Interface variants of an antibody Fv against a YlxR domain-containing protein

The starting design was an antibody Fv modelled against a YlxR domain-containing protein from Mycoplasmatota, with both variable domains gathered around one loop of the target. All structures and binding effects described here were computed, by predicting each complex and scoring its interface, and none was measured.

Target sequence: MKTETKRKCFISNEFYSTQELLRFNYNKKTNEIVLDLNNELKGRGAYFYPTQTNWNLIVKNKGLNRAFRTNVSRETYTKISEQLEELKCLK

Starting design: VH: QVQLVQSGAEVKKPGASVKVSCKAFGYTSTGYPMHWVRQAPGQGLEWVGWIDIEDGDTNYAQKFQGRVTMTRDTSISTAYMELSRLRSDDTAVYYCARRDYSEIKLKIQEYWGQGTMVTVSS VL: DIQMTQSPSSVSASVGDRVTIACRASQSIIIQLNWYQQRPGKAPQLLIYAPHKLVSGVPSRFSGSGSGTDFTLTINSLQPEDFATYYCQQVVSPPRTFGGGTKLEIK

Folding the sequences together gives this model.
Amino acid sequence: MKTETKRKCFISNEFYSTQELLRFNYNKKTNEIVLDLNNELKGRGAYFYPTQTNWNLIVKNKGLNRAFRTNVSRETYTKISEQLEELKCLK
Amino acid sequence: QVQLVQSGAEVKKPGASVKVSCKAFGYTSTGYPMHWVRQAPGQGLEWVGWIDIEDGDTNYAQKFQGRVTMTRDTSISTAYMELSRLRSDDTAVYYCARRDYSEIKLKIQEYWGQGTMVTVSS
Amino acid sequence: DIQMTQSPSSVSASVGDRVTIACRASQSIIIQLNWYQQRPGKAPQLLIYAPHKLVSGVPSRFSGSGSGTDFTLTINSLQPEDFATYYCQQVVSPPRTFGGGTKLEIK
Repeated sequence: MKTETKRKCFISNEFYSTQELLRFNYNKKTNEIVLDLNNELKGRGAYFYPTQTNWNLIVKNKGLNRAFRTNVSRETYTKISEQLEELKCLK
Repeated sequence: QVQLVQSGAEVKKPGASVKVSCKAFGYTSTGYPMHWVRQAPGQGLEWVGWIDIEDGDTNYAQKFQGRVTMTRDTSISTAYMELSRLRSDDTAVYYCARRDYSEIKLKIQEYWGQGTMVTVSS
Repeated sequence: DIQMTQSPSSVSASVGDRVTIACRASQSIIIQLNWYQQRPGKAPQLLIYAPHKLVSGVPSRFSGSGSGTDFTLTINSLQPEDFATYYCQQVVSPPRTFGGGTKLEIK
């Protein structure tokens, strides 16, 4: 019997335990997308399994644009790429 | 300058309730939740729950479910935590805390209230 | 619930020493871990998040490492103000559990 709650990675469509995923938060009022490192922001969320492959797919396929149904600048993708590198969190 | 100021110490009898307030100064956004954390004398930190300041949504640790109620009054920038059916093991310092994020960089700031001592004794 | 286990529960050290404090999560939390410092009689202060990033104003003698389930806080060249209790906290999911704490005492 399964005891674990699973959530979908928005780019790979594979399911993971929520604690294995990182959350992006989109604030519609400010039109800002940030990593929600403390899982406490109230905006629209998108969860991904943090691998270099998944991040590369998000960038290539404009995954944040689709997940949040908004235009996301290349500057935003570059900024988030730099943050993910700084955090050393991509497998 | 962001500051969180809590109400003063309380002494209560078993079975009573206590309501602790936490007023935010200098904070212009309501997008970050207010957390409540307690610490019994000589013990570690224990997360009680949070309240979303904008919509009033709450999340409580299971241990407190049914005894804790968190509310807020945005007109005076104040959050409240009420704990009912008090027991002697509820004696603790109760803290409010709130995080902030930089829009430009991954920078987190966190503000804590000074703490409110709640003593439950016969 | 995700349990957080800290070790040691206390450590005695001298000014100038290096100290390492461990924190283990019962389930993977990736990098979603915070470290706090609490001086006697004071509220906790956030020291490190994500668990490699220092909060602005925290001295560079503090560092954090780890991901997944095993995390460490290291203090190089201890100073008198570093004698305090240190807590880790997982920030993935409620309840936002803390470790049991590590009291760092002067020898």

Residues were numbered sequentially along each chain, without an antibody numbering scheme. The target loop from L37 to K42 lay at the centre of the site. Heavy-chain P33, H35, W50 and R99 surrounded target E40, while heavy-chain D55 and D57 paired with target K42. Light-chain Q32, N34, V91 and R96 supplied hydrogen bonds to target N38 and N39. Beside the loop, light-chain I30 rested against target Q19 to L22 and P50, and light-chain I31 and heavy-chain L106 met target L87. Each design was made from, and compared with, the best one so far, termed the template.

1. The light-chain edits H52L/K53L came out ahead in the prediction and gave the new template. In CDR-L2, H52 had only grazed target L87, and K53 had formed a salt bridge with target E86. Both leucines lay against target L87, with L52 also reaching K88 and L53 still touching E86. Better nonpolar coverage of this helix end probably outweighed the lost charge pair, although neither edit was tested alone.

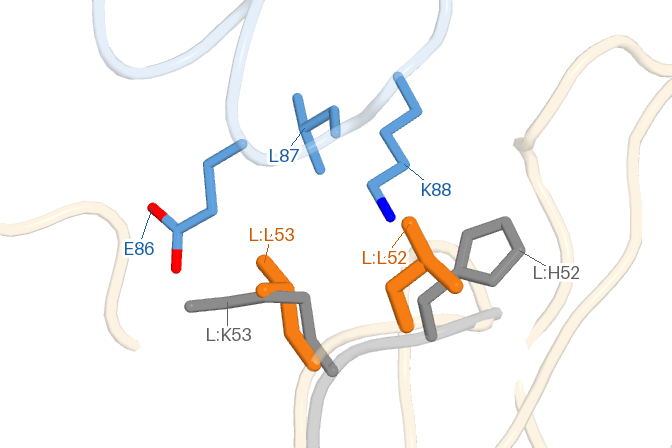
Light-chain H52L/K53L beside target E86, L87 and K88, with old side chains in gray, new ones in orange and target residues in blue. In every panel, a dashed line is a polar contact in that particular model; the text goes by what most predictions agree on, which may be fewer bonds.

2. Heavy-chain R99L had a strongly negative predicted effect. The CDR-H3 leucine stayed against target N38 and E40 but could not reproduce the arginine's salt bridge to E40. Heavy-chain Y101 also lost hold of target E40 and L41. Light-chain R96 took up a salt bridge with E40, which apparently did not compensate in these surroundings.

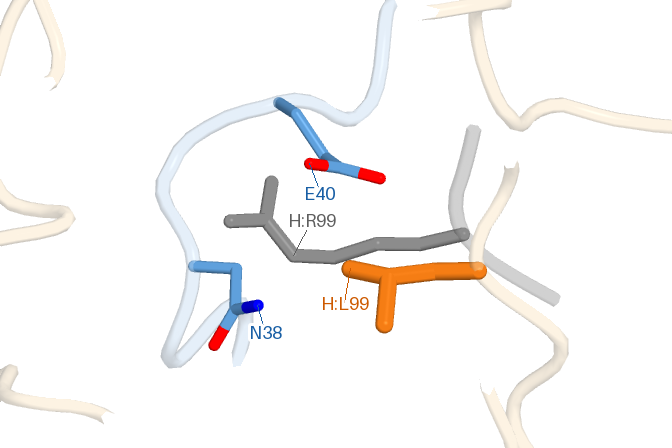
Heavy-chain R99L with target N38 and E40.

3. Heavy-chain E103T with light-chain I31F/N34S was far less likely to bind, by the model. In the template, heavy-chain E103 sat near the like charge of target E32, light-chain I31 touched target L87 and C89, and light-chain N34 hydrogen-bonded to target N38. The edited Fv could not be placed reliably, so there were no new contacts to show which edit was responsible.

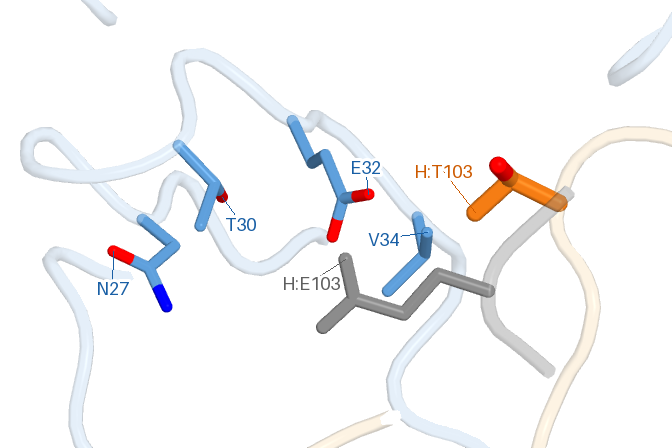
Heavy-chain E103T with target N27, T30, E32 and V34.

4. Light-chain I31W fell far behind the template in the prediction. Again no dependable complex emerged, this time after a single CDR-L1 edit. The isoleucine had fitted against target L87 and C89, and the much larger indole ring may have found no room there.

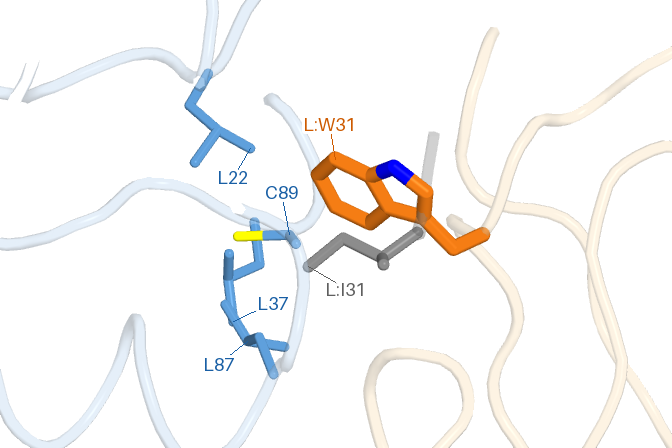
Light-chain I31W with target L22, L37, L87 and C89.

5. For heavy-chain P33L with light-chain Q32N/V92A, the predicted effect was negative. Heavy-chain L33 still touched target E40, and light-chain A92 still touched target Q19. The shorter light-chain N32 kept the hydrogen bond to target N39 but no longer reached L22, while heavy-chain W50 parted from target E40. Either loss could have mattered, and the three edits could not be separated here.

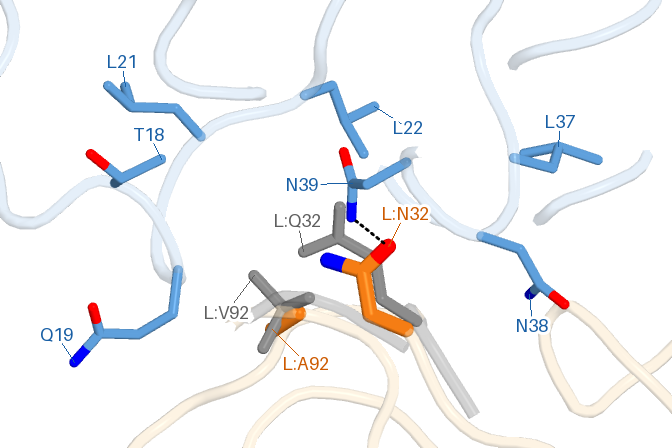
Light-chain Q32N/V92A among target residues including Q19, L22 and N39.

6. Light-chain I31V/N34D made binding much less likely, by the model, and left the Fv without a credible placement. Valine shortened the side chain that had met target L87 and C89, and aspartate put a charge where a neutral amide had bonded to target N38. Looser packing and a poorly accommodated charge were both plausible causes.

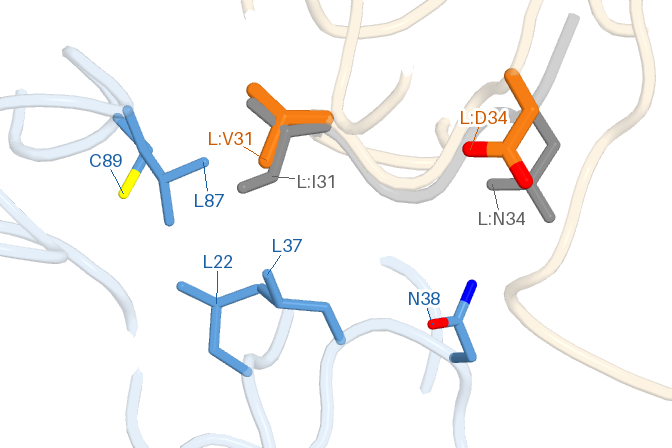
Light-chain I31V/N34D with target L22, L37, N38, L87 and C89.

7. The prediction put light-chain I30Q/V91T far behind. I30 had spanned target Q19, E20, L21, L22 and P50, whereas glutamine managed only contact with L22 and a hydrogen bond to the E20 backbone. In CDR-L3, T91 remained against target N38 but lost the backbone hydrogen bond to N39. The new polar bond seemed a poor exchange for broad packing, though either edit may have contributed.

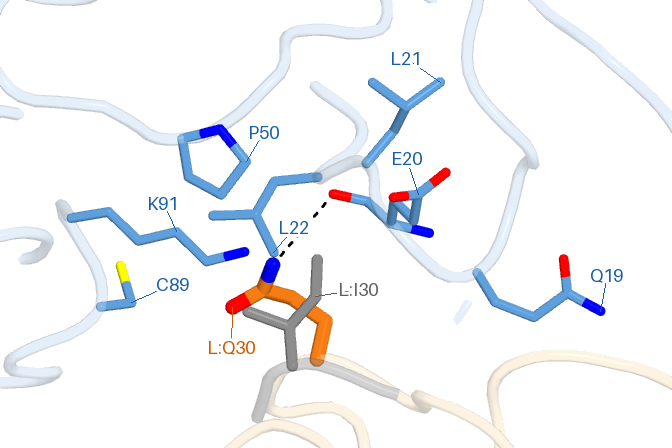
Light-chain I30Q among target residues including E20, L22 and P50.

8. Heavy-chain L106E was less likely to bind, by the model. This CDR-H3 leucine had nestled among target L37, Q83 and L87, and the glutamate found no lasting partner. A carboxylate presumably suited that largely nonpolar patch poorly. Farther away, the salt bridge from heavy-chain R99 to target E40 also disappeared.

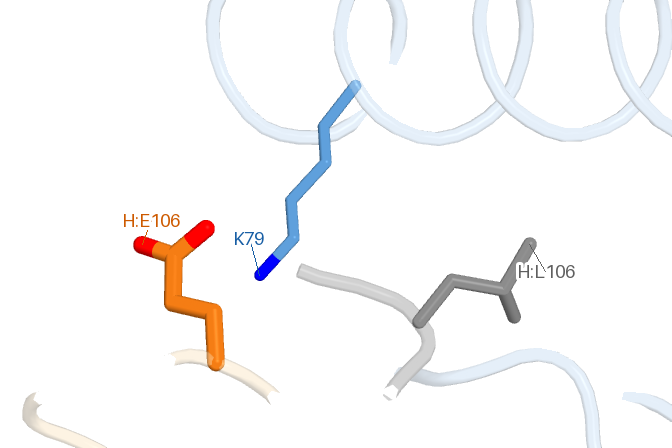
Heavy-chain L106E with target K79, the old binder superimposed on the new pose.

9. Light-chain L53M left the prediction essentially unchanged, and the template kept its leucine. Methionine lay against target E86 and L87 just as leucine had, suggesting that this position accepted either nonpolar side chain of similar size.

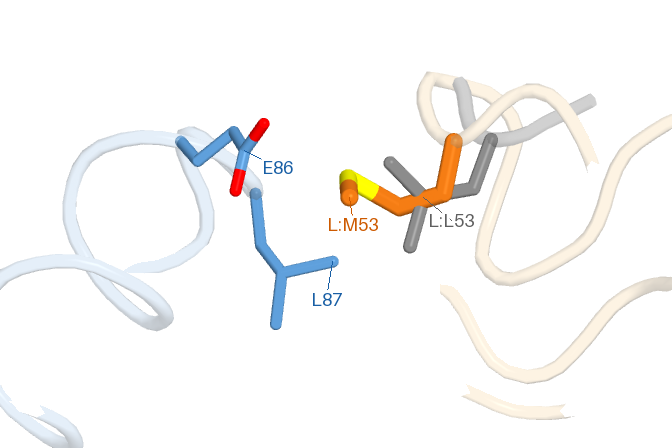
Light-chain L53M with target E86 and L87.

10. The predicted effect of heavy-chain Y101L was negative. The CDR-H3 tyrosine had hydrogen-bonded to target E40 and leaned on E40 and L41, while leucine merely brushed target V34. With no polar group and a shorter reach, leucine seemed unable to engage the central loop.

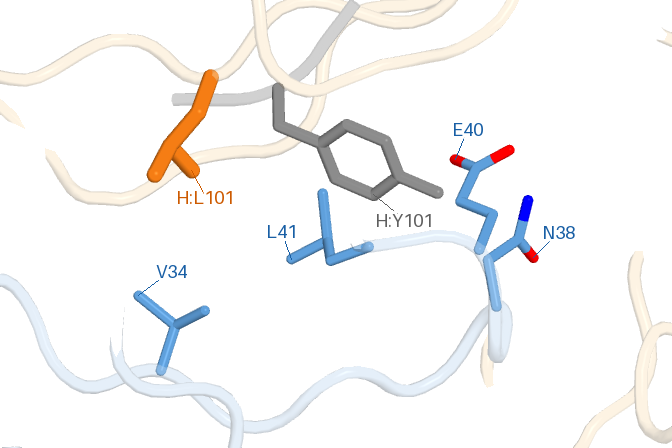
Heavy-chain Y101L with target V34, N38, E40 and L41.

11. Light-chain V91Q came out behind in the prediction. Glutamine kept the backbone bond to target N39 and added hydrogen bonds to target N38 and the L37 backbone. However, the valine's packing against N38 was lost, and heavy-chain R99 gave up its salt bridge to target E40. The longer side chain may have disturbed its neighbours more than its extra bonds were worth.

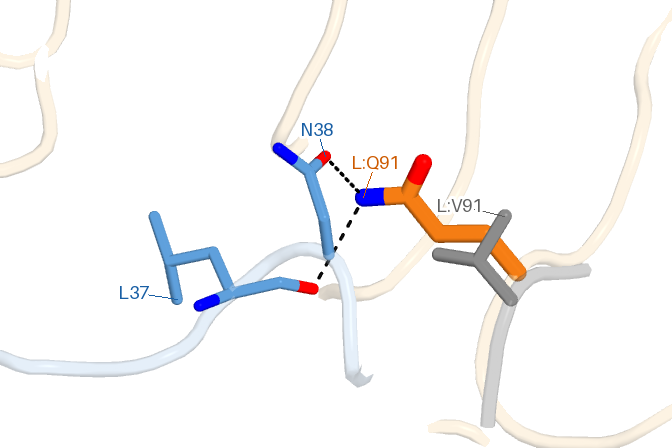
Light-chain V91Q with target L37 and N38.

12. With light-chain I30K, the model judged binding far less likely. Lysine retained contact with target Q19 and E20, abandoned L21, L22 and P50, and brought its positive charge near target K91. Together with design 7, this suggested that the site needed a nonpolar partner, with repulsion as a possible further cost here.

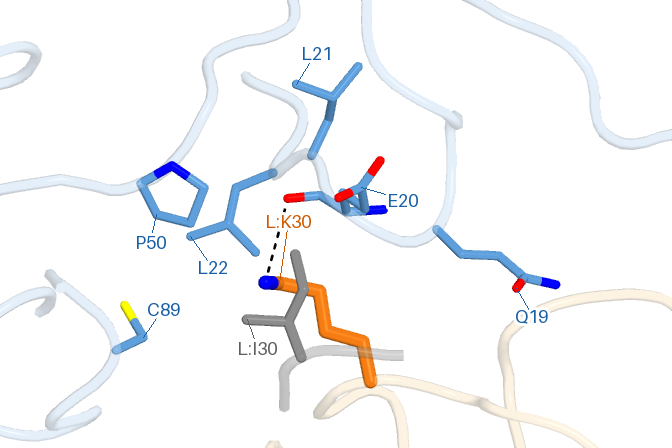
Light-chain I30K with target Q19 to L22, P50 and C89.

13. Heavy-chain P33I/W50L with light-chain R96G had a negative predicted effect. Heavy-chain P33 and W50 had flanked target E40, but I33 scarcely reached it and L50 made no persistent contact. Glycine removed the light-chain side chain that had bonded to the backbone of target N38 and N39. All three edits thinned contact with the same loop, which probably explained the result without singling one out.

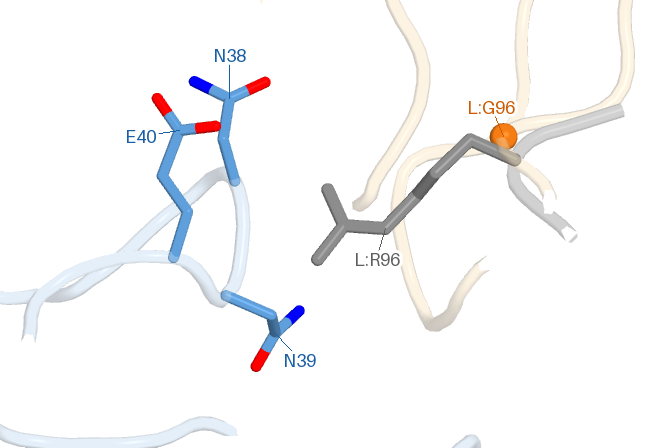
Light-chain R96G with target N38, N39 and E40.

14. Light-chain V92A, tried alone, was more likely to bind by the model and entered the template. Alanine stayed against target Q19 and gained a backbone hydrogen bond to N39. Light-chain I2 now touched target Q19, and light-chain Q32 bonded to its backbone, although heavy-chain Y101 lost its contacts. The smaller side chain may have let the light chain settle closer. The setback in design 5 therefore seemed to stem from the accompanying edits or from their combination with this one.

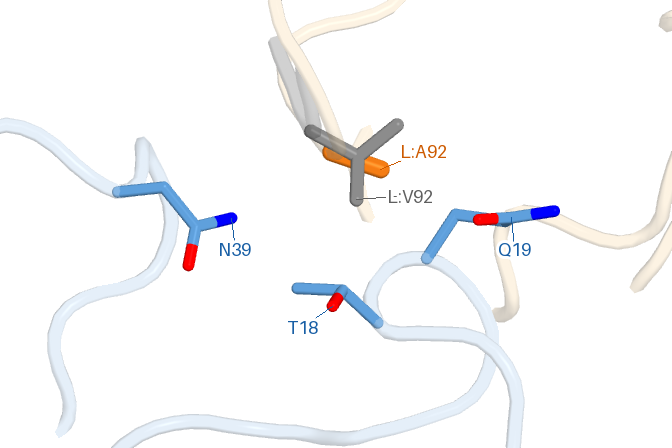
Light-chain V92A with target T18, Q19 and N39.

15. Heavy-chain P33L/R99F/Y101Q moved ahead in the prediction, and all three edits were carried forward. Where Y101 had become disengaged, Q101 lay against target D36, L37 and L41 and hydrogen-bonded to the L37 backbone. F99 rested on target E40 without the arginine's salt bridge or its contacts with N38, and L33 only skimmed target N39, E40 and K42. The salt bridge lost in design 2 was thus dispensable in this setting. An aromatic ring beside a well-placed glutamine may have offered another way to hold the loop, but no single edit could be credited.

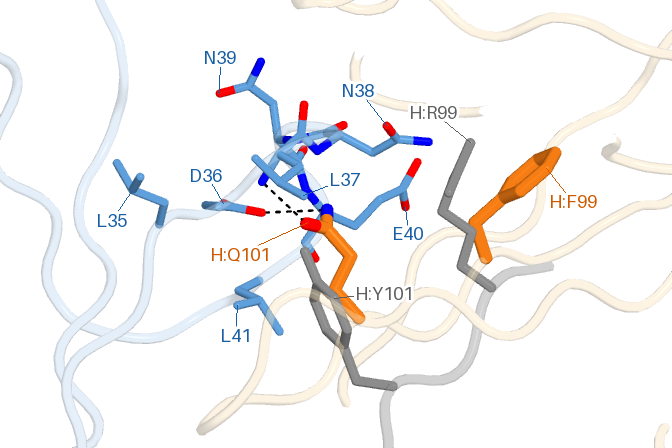
Heavy-chain R99F/Y101Q with target L35 to L41, the old binder superimposed on the new pose.

16. For light-chain I30W/N34Y, the predicted effect was strongly negative. Tryptophan kept target L22 and P50 and bonded to the C89 backbone, but gave up the isoleucine's contacts with E20 and L21. Y34 hydrogen-bonded to target N38, which N34 by now hardly touched. Meanwhile heavy-chain H35 and F99 lost their packing against target E40, so the added bulk may have shifted the Fv on the loop.

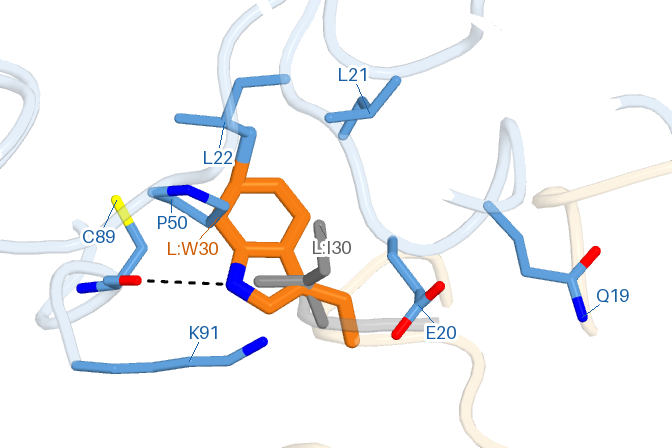
Light-chain I30W among target residues including E20, L21, L22, P50 and C89.

17. Light-chain A50L/V91A came out far behind the template in the prediction. In CDR-L2, L50 kept the alanine's contact with target L37 and added L87. Light-chain A91 preserved the backbone bond to target N39 but no longer lay against N38. Crowding at position 50, a gap at position 91, or both could have been responsible.

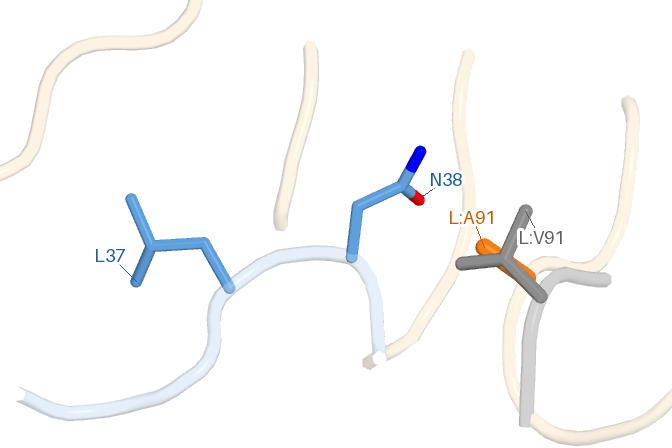
Light-chain V91A with target L37 and N38.

The best design overall was design 15, which carried heavy-chain P33L/R99F/Y101Q and light-chain H52L/K53L/V92A. Its interface was confidently modelled, and it was predicted to be far more likely to bind than the starting design.

Final design: VH: QVQLVQSGAEVKKPGASVKVSCKAFGYTSTGYLMHWVRQAPGQGLEWVGWIDIEDGDTNYAQKFQGRVTMTRDTSISTAYMELSRLRSDDTAVYYCARFDQSEIKLKIQEYWGQGTMVTVSS VL: DIQMTQSPSSVSASVGDRVTIACRASQSIIIQLNWYQQRPGKAPQLLIYAPLLLVSGVPSRFSGSGSGTDFTLTINSLQPEDFATYYCQQVASPPRTFGGGTKLEIK

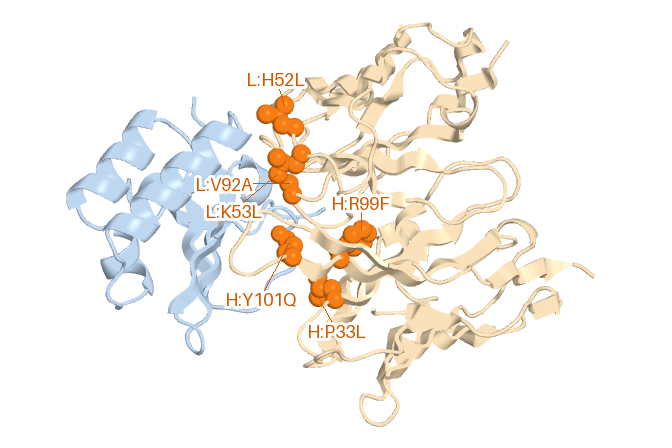
The whole final complex, with the target in pale blue, the binder in pale orange and side chains that differ from the start as orange spheres.

Taken together, the predictions favored a binder that held the target's L37 to K42 loop with polar groups and covered the neighbouring surfaces with nonpolar side chains of moderate size. On the loop, light-chain Q32, R96 and the V91 backbone bonded to target N38 or N39, heavy-chain H35 and light-chain R96 engaged target E40, and heavy-chain D52 paired with target K42. Heavy-chain F99 and Q101 were favored as a set with L33, whereas leucine alone at either 99 or 101 was not. Away from the loop, the model preferred isoleucine at light-chain 30 against target L22 and P50. Around target L87 it favored light-chain I31 and L52, leucine or methionine at light-chain 53, and heavy-chain L106. In CDR-L3, valine at 91 and the smaller alanine at 92 fared best.

The predictions argued against lysine at light-chain 30, glutamate at heavy-chain 106, tryptophan at light-chain 31 and glutamine at light-chain 91. Every design that altered light-chain I30, I31 or N34 fell far behind, although N34 was never edited alone. At light-chain 30 and 91, designs that gained hydrogen bonds while giving up existing packing were consistently disfavored.